A tyrosine on one of the target's strands is the landmark of this site. Leucines and a valine form a hydrophobic surface beside it, and the surrounding loops carry several glutamates. The target is an oxoglutarate/iron-dependent oxygenase C-terminal degradation domain-containing protein from Entelegynae, possibly just one domain of it, and the binder is a nanobody. All structures and binding effects described here come from computation, not experiment.

Target sequence: MDFLQVEKYEEICSVLNSDSVVWKQKGPPSRRRYEEIDNIEEVPSIVKECHALFSSEPFLVVLSNLTGLRLHPECADETVQMADINSTIRKWSPGSYTLLHDQSFLEYATLNAGLCFNCPEWEVEYGGYTSYVAKDEKEELLRVDPKPNSLALVYITEETANFIKYINCRAKESSSPCFQDIFSVYREKE

Starting nanobody: QVQLVESGGGSVQAGGSLRLSCAASGRTSILAYMAWFRQAPGKERENVAVINLRRGSTYYAESVKGRFTISRDNAKNTVYLQMNSLKPEDTAVYYCAAARYVYYPPGSTDGYDYWGQGTQVTVSS

Predicted complex (target, then binder):
Amino acid sequence: MDFLQVEKYEEICSVLNSDSVVWKQKGPPSRRRYEEIDNIEEVPSIVKECHALFSSEPFLVVLSNLTGLRLHPECADETVQMADINSTIRKWSPGSYTLLHDQSFLEYATLNAGLCFNCPEWEVEYGGYTSYVAKDEKEELLRVDPKPNSLALVYITEETANFIKYINCRAKESSSPCFQDIFSVYREKE
Amino acid sequence: QVQLVESGGGSVQAGGSLRLSCAASGRTSILAYMAWFRQAPGKERENVAVINLRRGSTYYAESVKGRFTISRDNAKNTVYLQMNSLKPEDTAVYYCAAARYVYYPPGSTDGYDYWGQGTQVTVSS
Repeated sequence: MDFLQVEKYEEICSVLNSDSVVWKQKGPPSRRRYEEIDNIEEVPSIVKECHALFSSEPFLVVLSNLTGLRLHPECADETVQMADINSTIRKWSPGSYTLLHDQSFLEYATLNAGLCFNCPEWEVEYGGYTSYVAKDEKEELLRVDPKPNSLALVYITEETANFIKYINCRAKESSSPCFQDIFSVYREKE
Repeated sequence: QVQLVESGGGSVQAGGSLRLSCAASGRTSILAYMAWFRQAPGKERENVAVINLRRGSTYYAESVKGRFTISRDNAKNTVYLQMNSLKPEDTAVYYCAAARYVYYPPGSTDGYDYWGQGTQVTVSS
């Protein structure tokens, strides 16, 4: 099921692939290699609005109702603060990755929401998927592939880490060798 | 690493009630969700109810909404299924299951790594 209206989704895809957006390289290579939007205030408004959606109060209420998590005061029947939210726009190219050691050593559970752009017919052998791993056993629990216009929601505990699998040169064989995502991490406040 | 043990199954007349328990032991801190599934003779295993162990949110199959309640006691690492207004079609082996993550929406067997042995529930006319 499509998350965004198709015309809006395709416009965002076009903007993210254009020179209207300036990307900043994230490193060091011993931990990660990918790009992020450096200054969200300088991107075209359609992208800025889409990014802002993921921290908006209405969306937090929807997420709270879907998951039962206490992300917004209206849904908790308690005096709780809005969730801590880290929402980034990222670009994944051949040679991009994050390593398992790059994940935060957090002592709390998170809800992860991912939305990918410019990933038509992305093949698993290219890499670029998010792998969720049990920390103690180094066991892969879940693999989430880039999928167009689909919101992936994953709830994990502090015993689970994740990384983005290295994107190899075979991705250059596709019509869209790079893809982007908006990745939002929500933590319930105490 | 995690063991699940169901109890509370048995026979009851239609309209009656039963309460199932599922005690979790071992490394229970890795668990995010627990669920009840059931499997009637000749049918596929189906989700009955799901509960988030951190915050208590719940999900129910349409066939049991309003009749069944899933709940938890985190101090005892135990999840319950209160089954009211039982019907003969509720007859099944009931399984407790647990998961280390949730990929929404919950309810597929694929996400559950740990399973109990099952407990029989029989509802007679």

Both chains are numbered sequentially, with no antibody numbering scheme. The landmark tyrosine is target Y155. In the starting model, the nanobody's CDR3 forms backbone hydrogen bonds to that strand, while arginines from all three CDRs pair with acidic target residues. Every change is made in the nanobody and judged against the running best, initially the starting design.

Trial 1 combines R54->L in CDR2 with Y101->D and V102->N in CDR3, and predicted binding is greatly reduced. The variant cannot be placed reliably on the target, so only the old contacts offer clues. Leucine cannot keep the salt bridge from R54 to target E158, and aspartate brings a charge where Y101 lay against target L141 and L142.

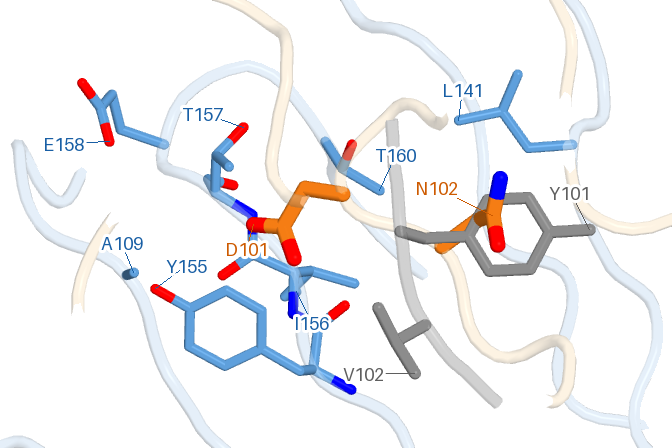
Y101->D and V102->N are overlaid on the earlier pose near target L141, Y155 and I156, with old side chains gray, new ones orange and target residues blue. The close-ups each come from a single predicted structure, whose polar contacts are dashed; the discussion ignores those that don't recur across predictions.

Trial 2, R27->T with Y101->F, scores far below the running best. Its pose is uncertain. Threonine in CDR1 cannot form the salt bridge that R27 made with target D136, and phenylalanine lacks the hydroxyl that bonded to the backbone of target L141. Either loss could contribute.

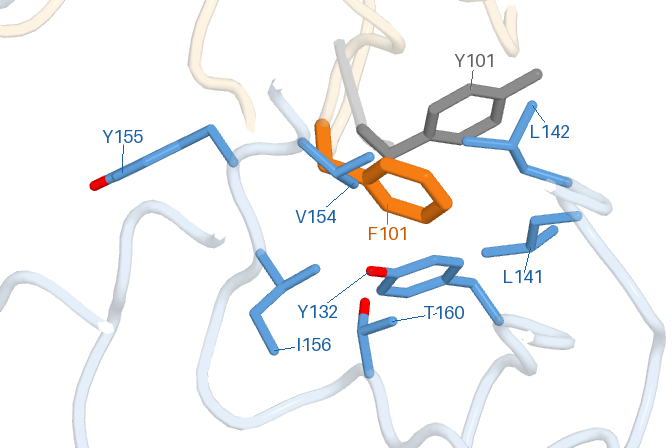
Y101->F is shown with target L141, L142 and I156.

In trial 3, Y101->M and Y103->W are together predicted to be strongly deleterious. Methionine gives up the hydrogen bond but keeps target L141 and L142, also reaching Y132, V154 and I156. Tryptophan keeps target L142 and V154 and trades A152 for V144. These hydrophobic contacts look reasonable and do not explain the drop.

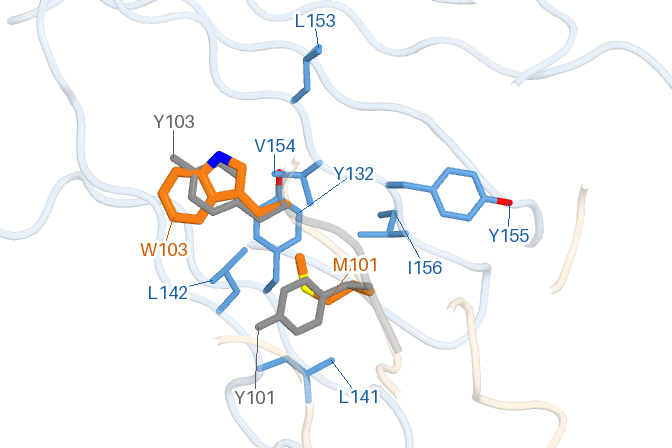
Y101->M and Y103->W are shown among target Y132, L141, L142 and V154.

Trial 4 makes R54->K, Y59->Q and Y104->S, and predicted binding falls sharply. No dependable pose emerges. Lysine preserves the charge at 54, and Y59 only grazed target L66. Suspicion therefore falls on the loss of the Y104 ring, which rested against target T67, L111, L153 and Y155.

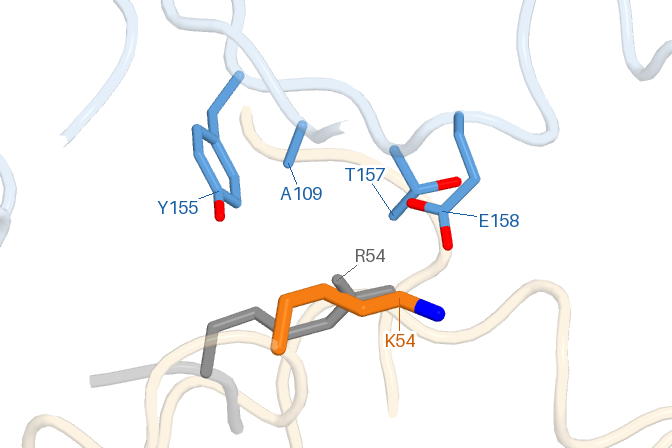
R54->K is shown with target Y155, T157 and E158.

The CDR3 changes of trial 5, R100->E, Y101->F and Y103->L, score far below the running best. The model cannot settle on a placement. R100 formed salt bridges with target E137 and E139, so a glutamate there would probably be repelled, though the two altered tyrosines may share the cost.

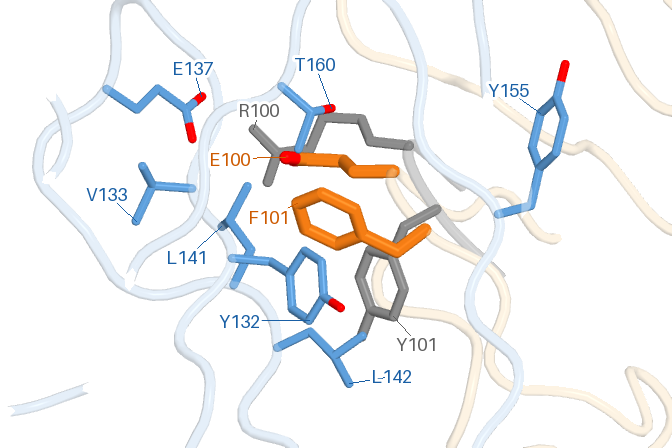
R100->E and Y101->F are shown near target E137, L141 and L142.

With R27->K, N52->S and Y104->S in trial 6, predicted binding is much reduced. Again the pose is unreliable. Position 27 stays positive, and N52 in CDR2 only brushed target L69 and Y155. Serine at 104 could in principle keep the backbone hydrogen bond to target L153, but it is too small to cover the surrounding hydrophobic surface.

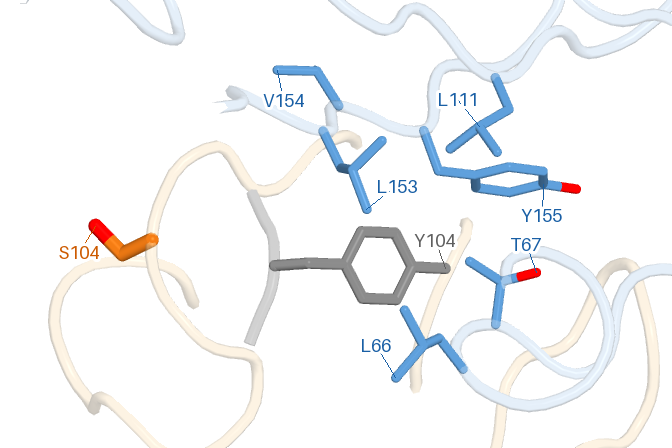
Y104->S is overlaid on the earlier pose beside target T67, L111, L153 and Y155.

Trial 7 introduces Y33->V, R54->D and Y104->L, a set predicted to be highly deleterious. The binding geometry is left unresolved. The changes remove the aromatic rings at 33 and 104, both of which touched target Y155, and put a negative charge where R54 paired with target E158. Any of them might be responsible.

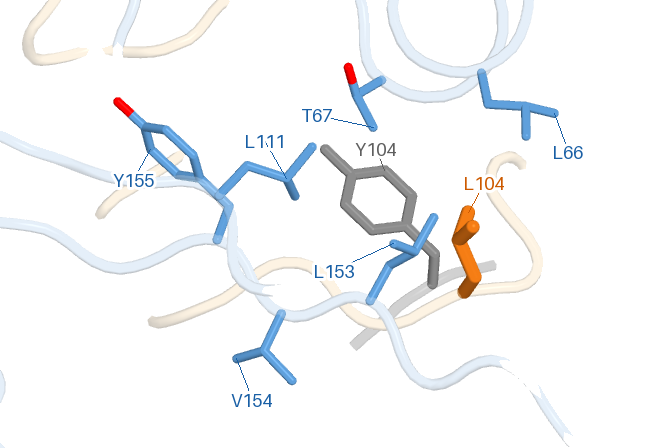
Y104->L is shown with target T67, L111, L153 and Y155.

Trial 8 pairs S29->P with Y33->T in CDR1 and scores far below the running best. No trustworthy complex is predicted. S29 had only a glancing contact with target E159, but proline could distort the loop, and threonine offers target Y155 much less surface than tyrosine does.

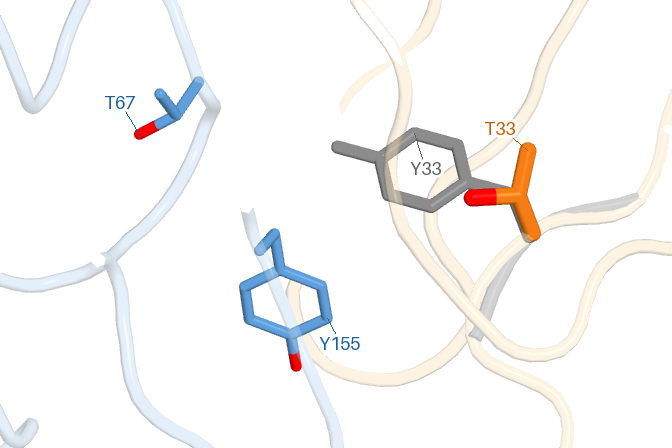
Y33->T is overlaid on the earlier pose near target T67 and Y155.

In trial 9, V102->I and Y103->W greatly reduce predicted binding. The variant's position is doubtful. V102 bonded to target Y155 through its backbone, which isoleucine could also do, and Y103 fitted against target L142, A152 and V154. Both replacements are larger, so crowding along the strand is one possibility.

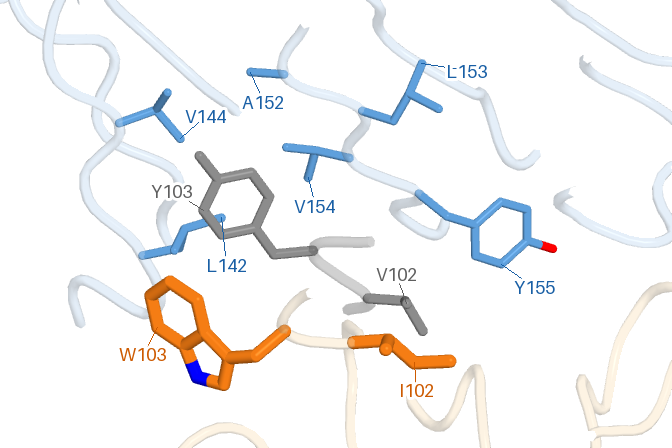
V102->I and Y103->W are overlaid on the earlier pose with target L142, A152, V154 and Y155.

Trial 10, R54->P with Y101->H, is predicted to be strongly deleterious. It gives no pose worth interpreting. Proline removes the charge facing target E158 and constrains the CDR2 backbone, while histidine is a more polar partner for target L141 and L142.

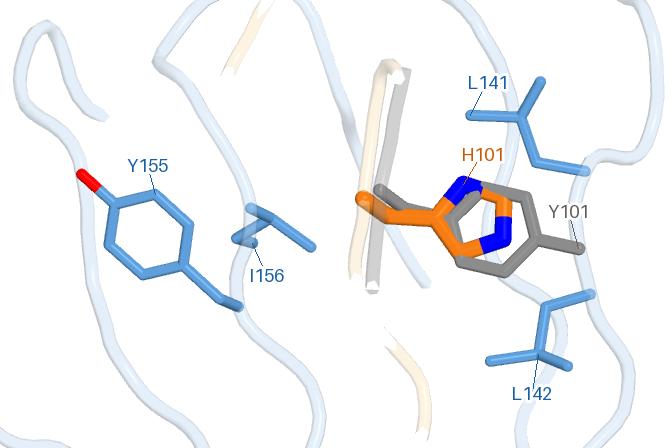
Y101->H is shown with target L141, L142 and I156.

For trial 11, the changes are R100->L, Y101->M and Y104->R, and the variant scores far below the running best. Its placement is also uncertain. Leucine cannot pair with target E137 or E139, and arginine at 104 would bring a charge up against target L111 and L153, a likely mismatch.

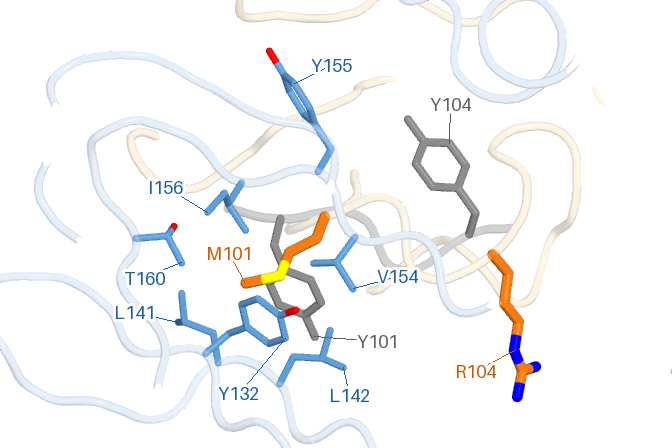
Y101->M and Y104->R are shown near target L141, L142, V154 and Y155.

Trial 12 applies Y101->F and Y103->I, and predicted binding is reduced, though less severely. Phenylalanine stays against target L141 and L142 without the hydrogen bond. Isoleucine holds target L142 and V154 but no longer reaches A152. Since F101 still allows a defined pose here, the accompanying changes probably contributed to the larger drops in trials 2 and 5.

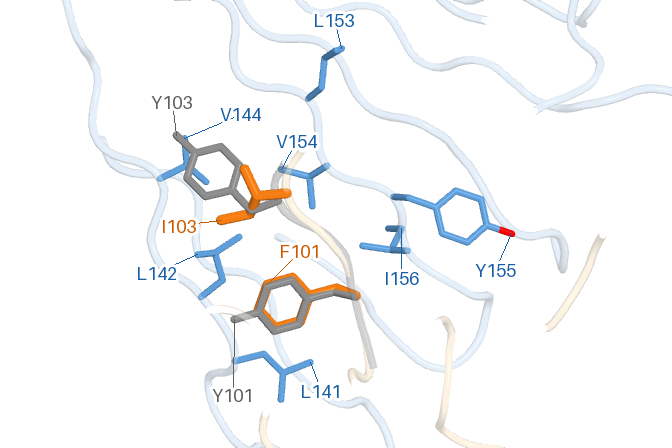
Y101->F and Y103->I are shown with target L141, L142 and V154.

Trial 13 joins R55->N in CDR2 to Y101->V and is predicted to be beneficial. R55 formed a salt bridge with target E188 but also lay near the like charge of target R70. Neutral asparagine hydrogen-bonds to E188 and plausibly relieves that repulsion. Valine keeps the contacts with target L141 and L142, so neither a ring nor a hydroxyl appears essential at 101. The gain cannot be divided between the changes, and both enter the running best.

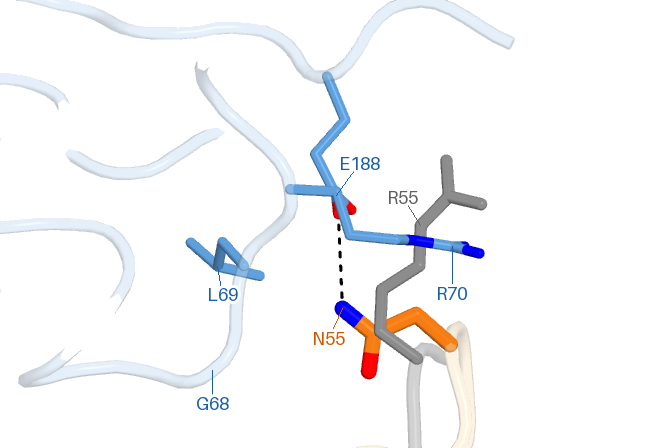
R55->N is shown with target R70 and E188.

Trial 14, Y33->H with N55->S, scores below the new running best. Histidine still lies against target Y155. The shorter serine loses the hydrogen bond to target E188 and only skims that residue and G68, L69 and R70. Nanobody R54 also slips away from target T157. A looser hold by CDR2 may explain the decline, although the histidine could matter too.

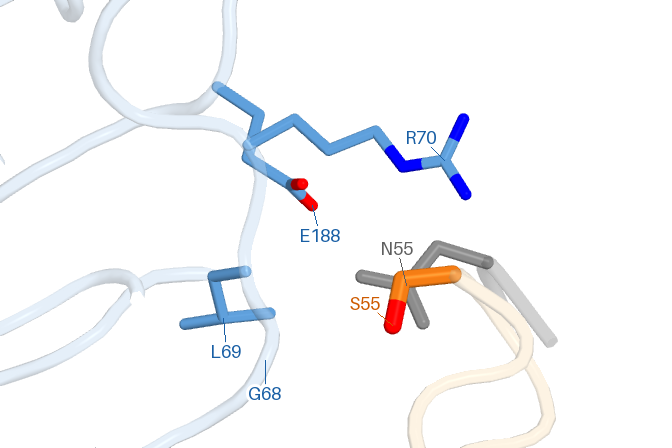
N55->S is shown with target G68, L69, R70 and E188.

In trial 15, R54->K comes with S108->T and D113->A in CDR3, and predicted binding is improved. Position 54 switches from target T157 and E158 to contact with L69 and a salt bridge with E188. Position 108 has no lasting target contact before or after, and A113 just grazes target L141. Removing a negative charge may suit this acidic site.

Elsewhere, nanobody Q1 gains a hydrogen bond to target D136 and R27 a salt bridge to target E158, while nanobody Y33, N55 and S57 let go of target Y155, E188 and G68, respectively. No single cause stands out, but K54 is evidently tolerated, which strengthens the suspicion of Y104->S in trial 4. All three changes join the running best.

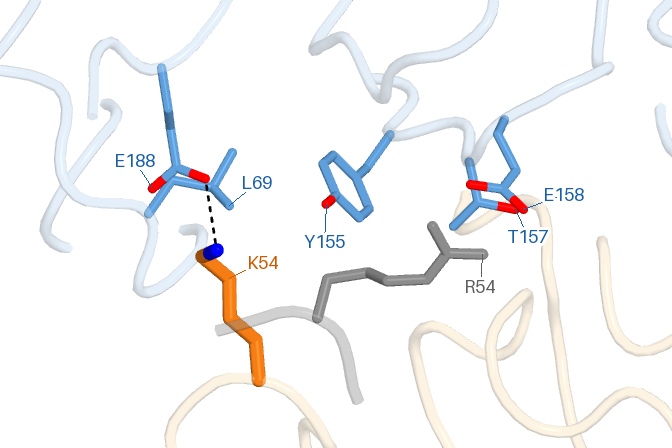
R54->K is shown with target L69, T157, E158 and E188.

Trial 16 makes R27->M, L31->T and V101->T, and predicted binding drops steeply. Methionine loses the salt bridges from R27 to target D136, E158 and E159. Threonine at 101, though shaped like valine, is polar and only brushes target L141, L142 and I156. Position 31 has no stable contact either way. Other contacts rearrange, with nanobody K54 returning to target E158 and nanobody I30 losing its backbone hydrogen bond to target T157. The lost charge and weaker hydrophobic contact are both plausible causes.

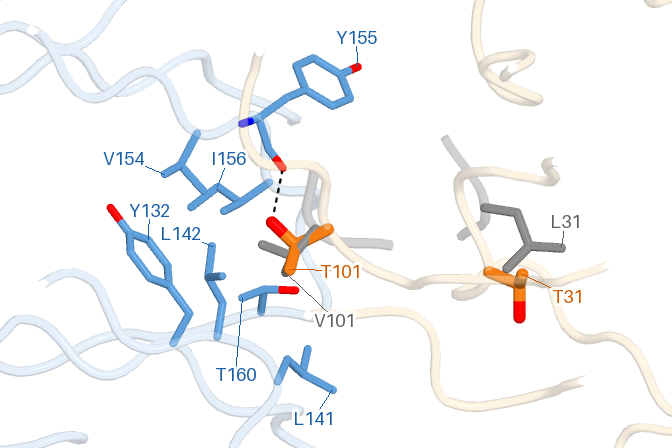
V101->T and L31->T are shown in a view of target L141, L142 and I156.

Trial 17 combines P106->A and Y114->D in CDR3 and scores above the running best. Neither residue at 106 stays in touch with the target, and aspartate gives up the hydrogen bond and packing between Y114 and target E137. The pose shifts. Nanobody R27 leaves target E158 for a salt bridge with E137, R27 and S29 settle against target E159, and Q1 releases target D136. The benefit may be indirect, since neither new side chain makes a steady contact. Both changes are kept.

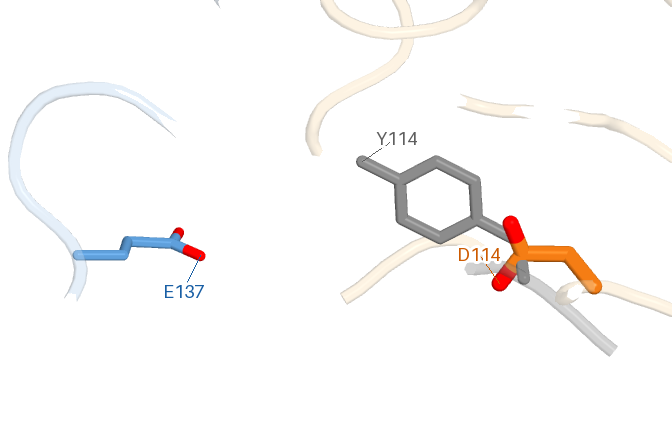
Y114->D is shown with target E137.

This design is the overall best. It carries R54->K, R55->N, Y101->V, P106->A, S108->T, D113->A and Y114->D, scores far above the start, and has a confidently predicted interface.

Final nanobody: QVQLVESGGGSVQAGGSLRLSCAASGRTSILAYMAWFRQAPGKERENVAVINLKNGSTYYAESVKGRFTISRDNAKNTVYLQMNSLKPEDTAVYYCAAARVVYYPAGTTDGYADWGQGTQVTVSS

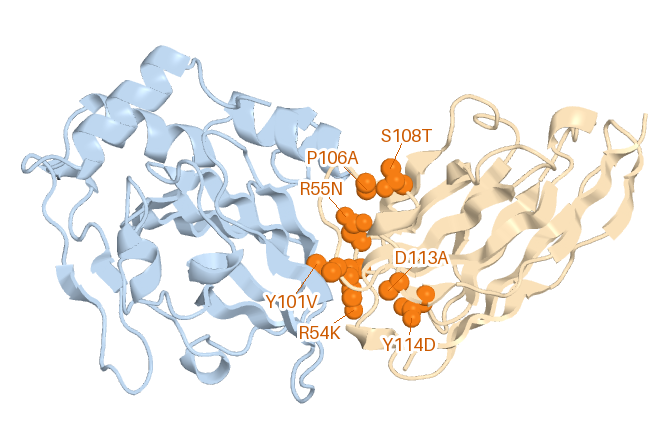
The final complex is shown with the target pale blue, the nanobody pale orange and the side chains that differ from the start as orange spheres.

The predictions favor a binder that pairs with the target's strand and covers the hydrophobic surface beside it. Nanobody V102 and Y104 make the backbone hydrogen bonds to target Y155 and L153. Tyrosine is preferred at 103, against target L142, A152 and V154, and at 104, against target T67, L111, L153 and Y155. A compact hydrophobic side chain such as valine suits 101, facing target L141, L142 and I156, with R100 also touching L141. Nanobody A32, Y33 and N52 gather around target Y155.

At the rim, the predictions favor positive side chains facing glutamates. In the final model, nanobody R27 pairs with target E137 and E159, and K54 with target E158. A neutral hydrogen-bonding residue such as asparagine suits 55, where target E188 has R70 for a neighbor.

The changes to avoid are replacing the tyrosines at 33, 103 and 104, stripping the positive charge from 27, 54 or 100, and placing polar side chains at 101 or 102. Because every trial alters several residues at once, these preferences are inferred from combinations and not established for any position alone.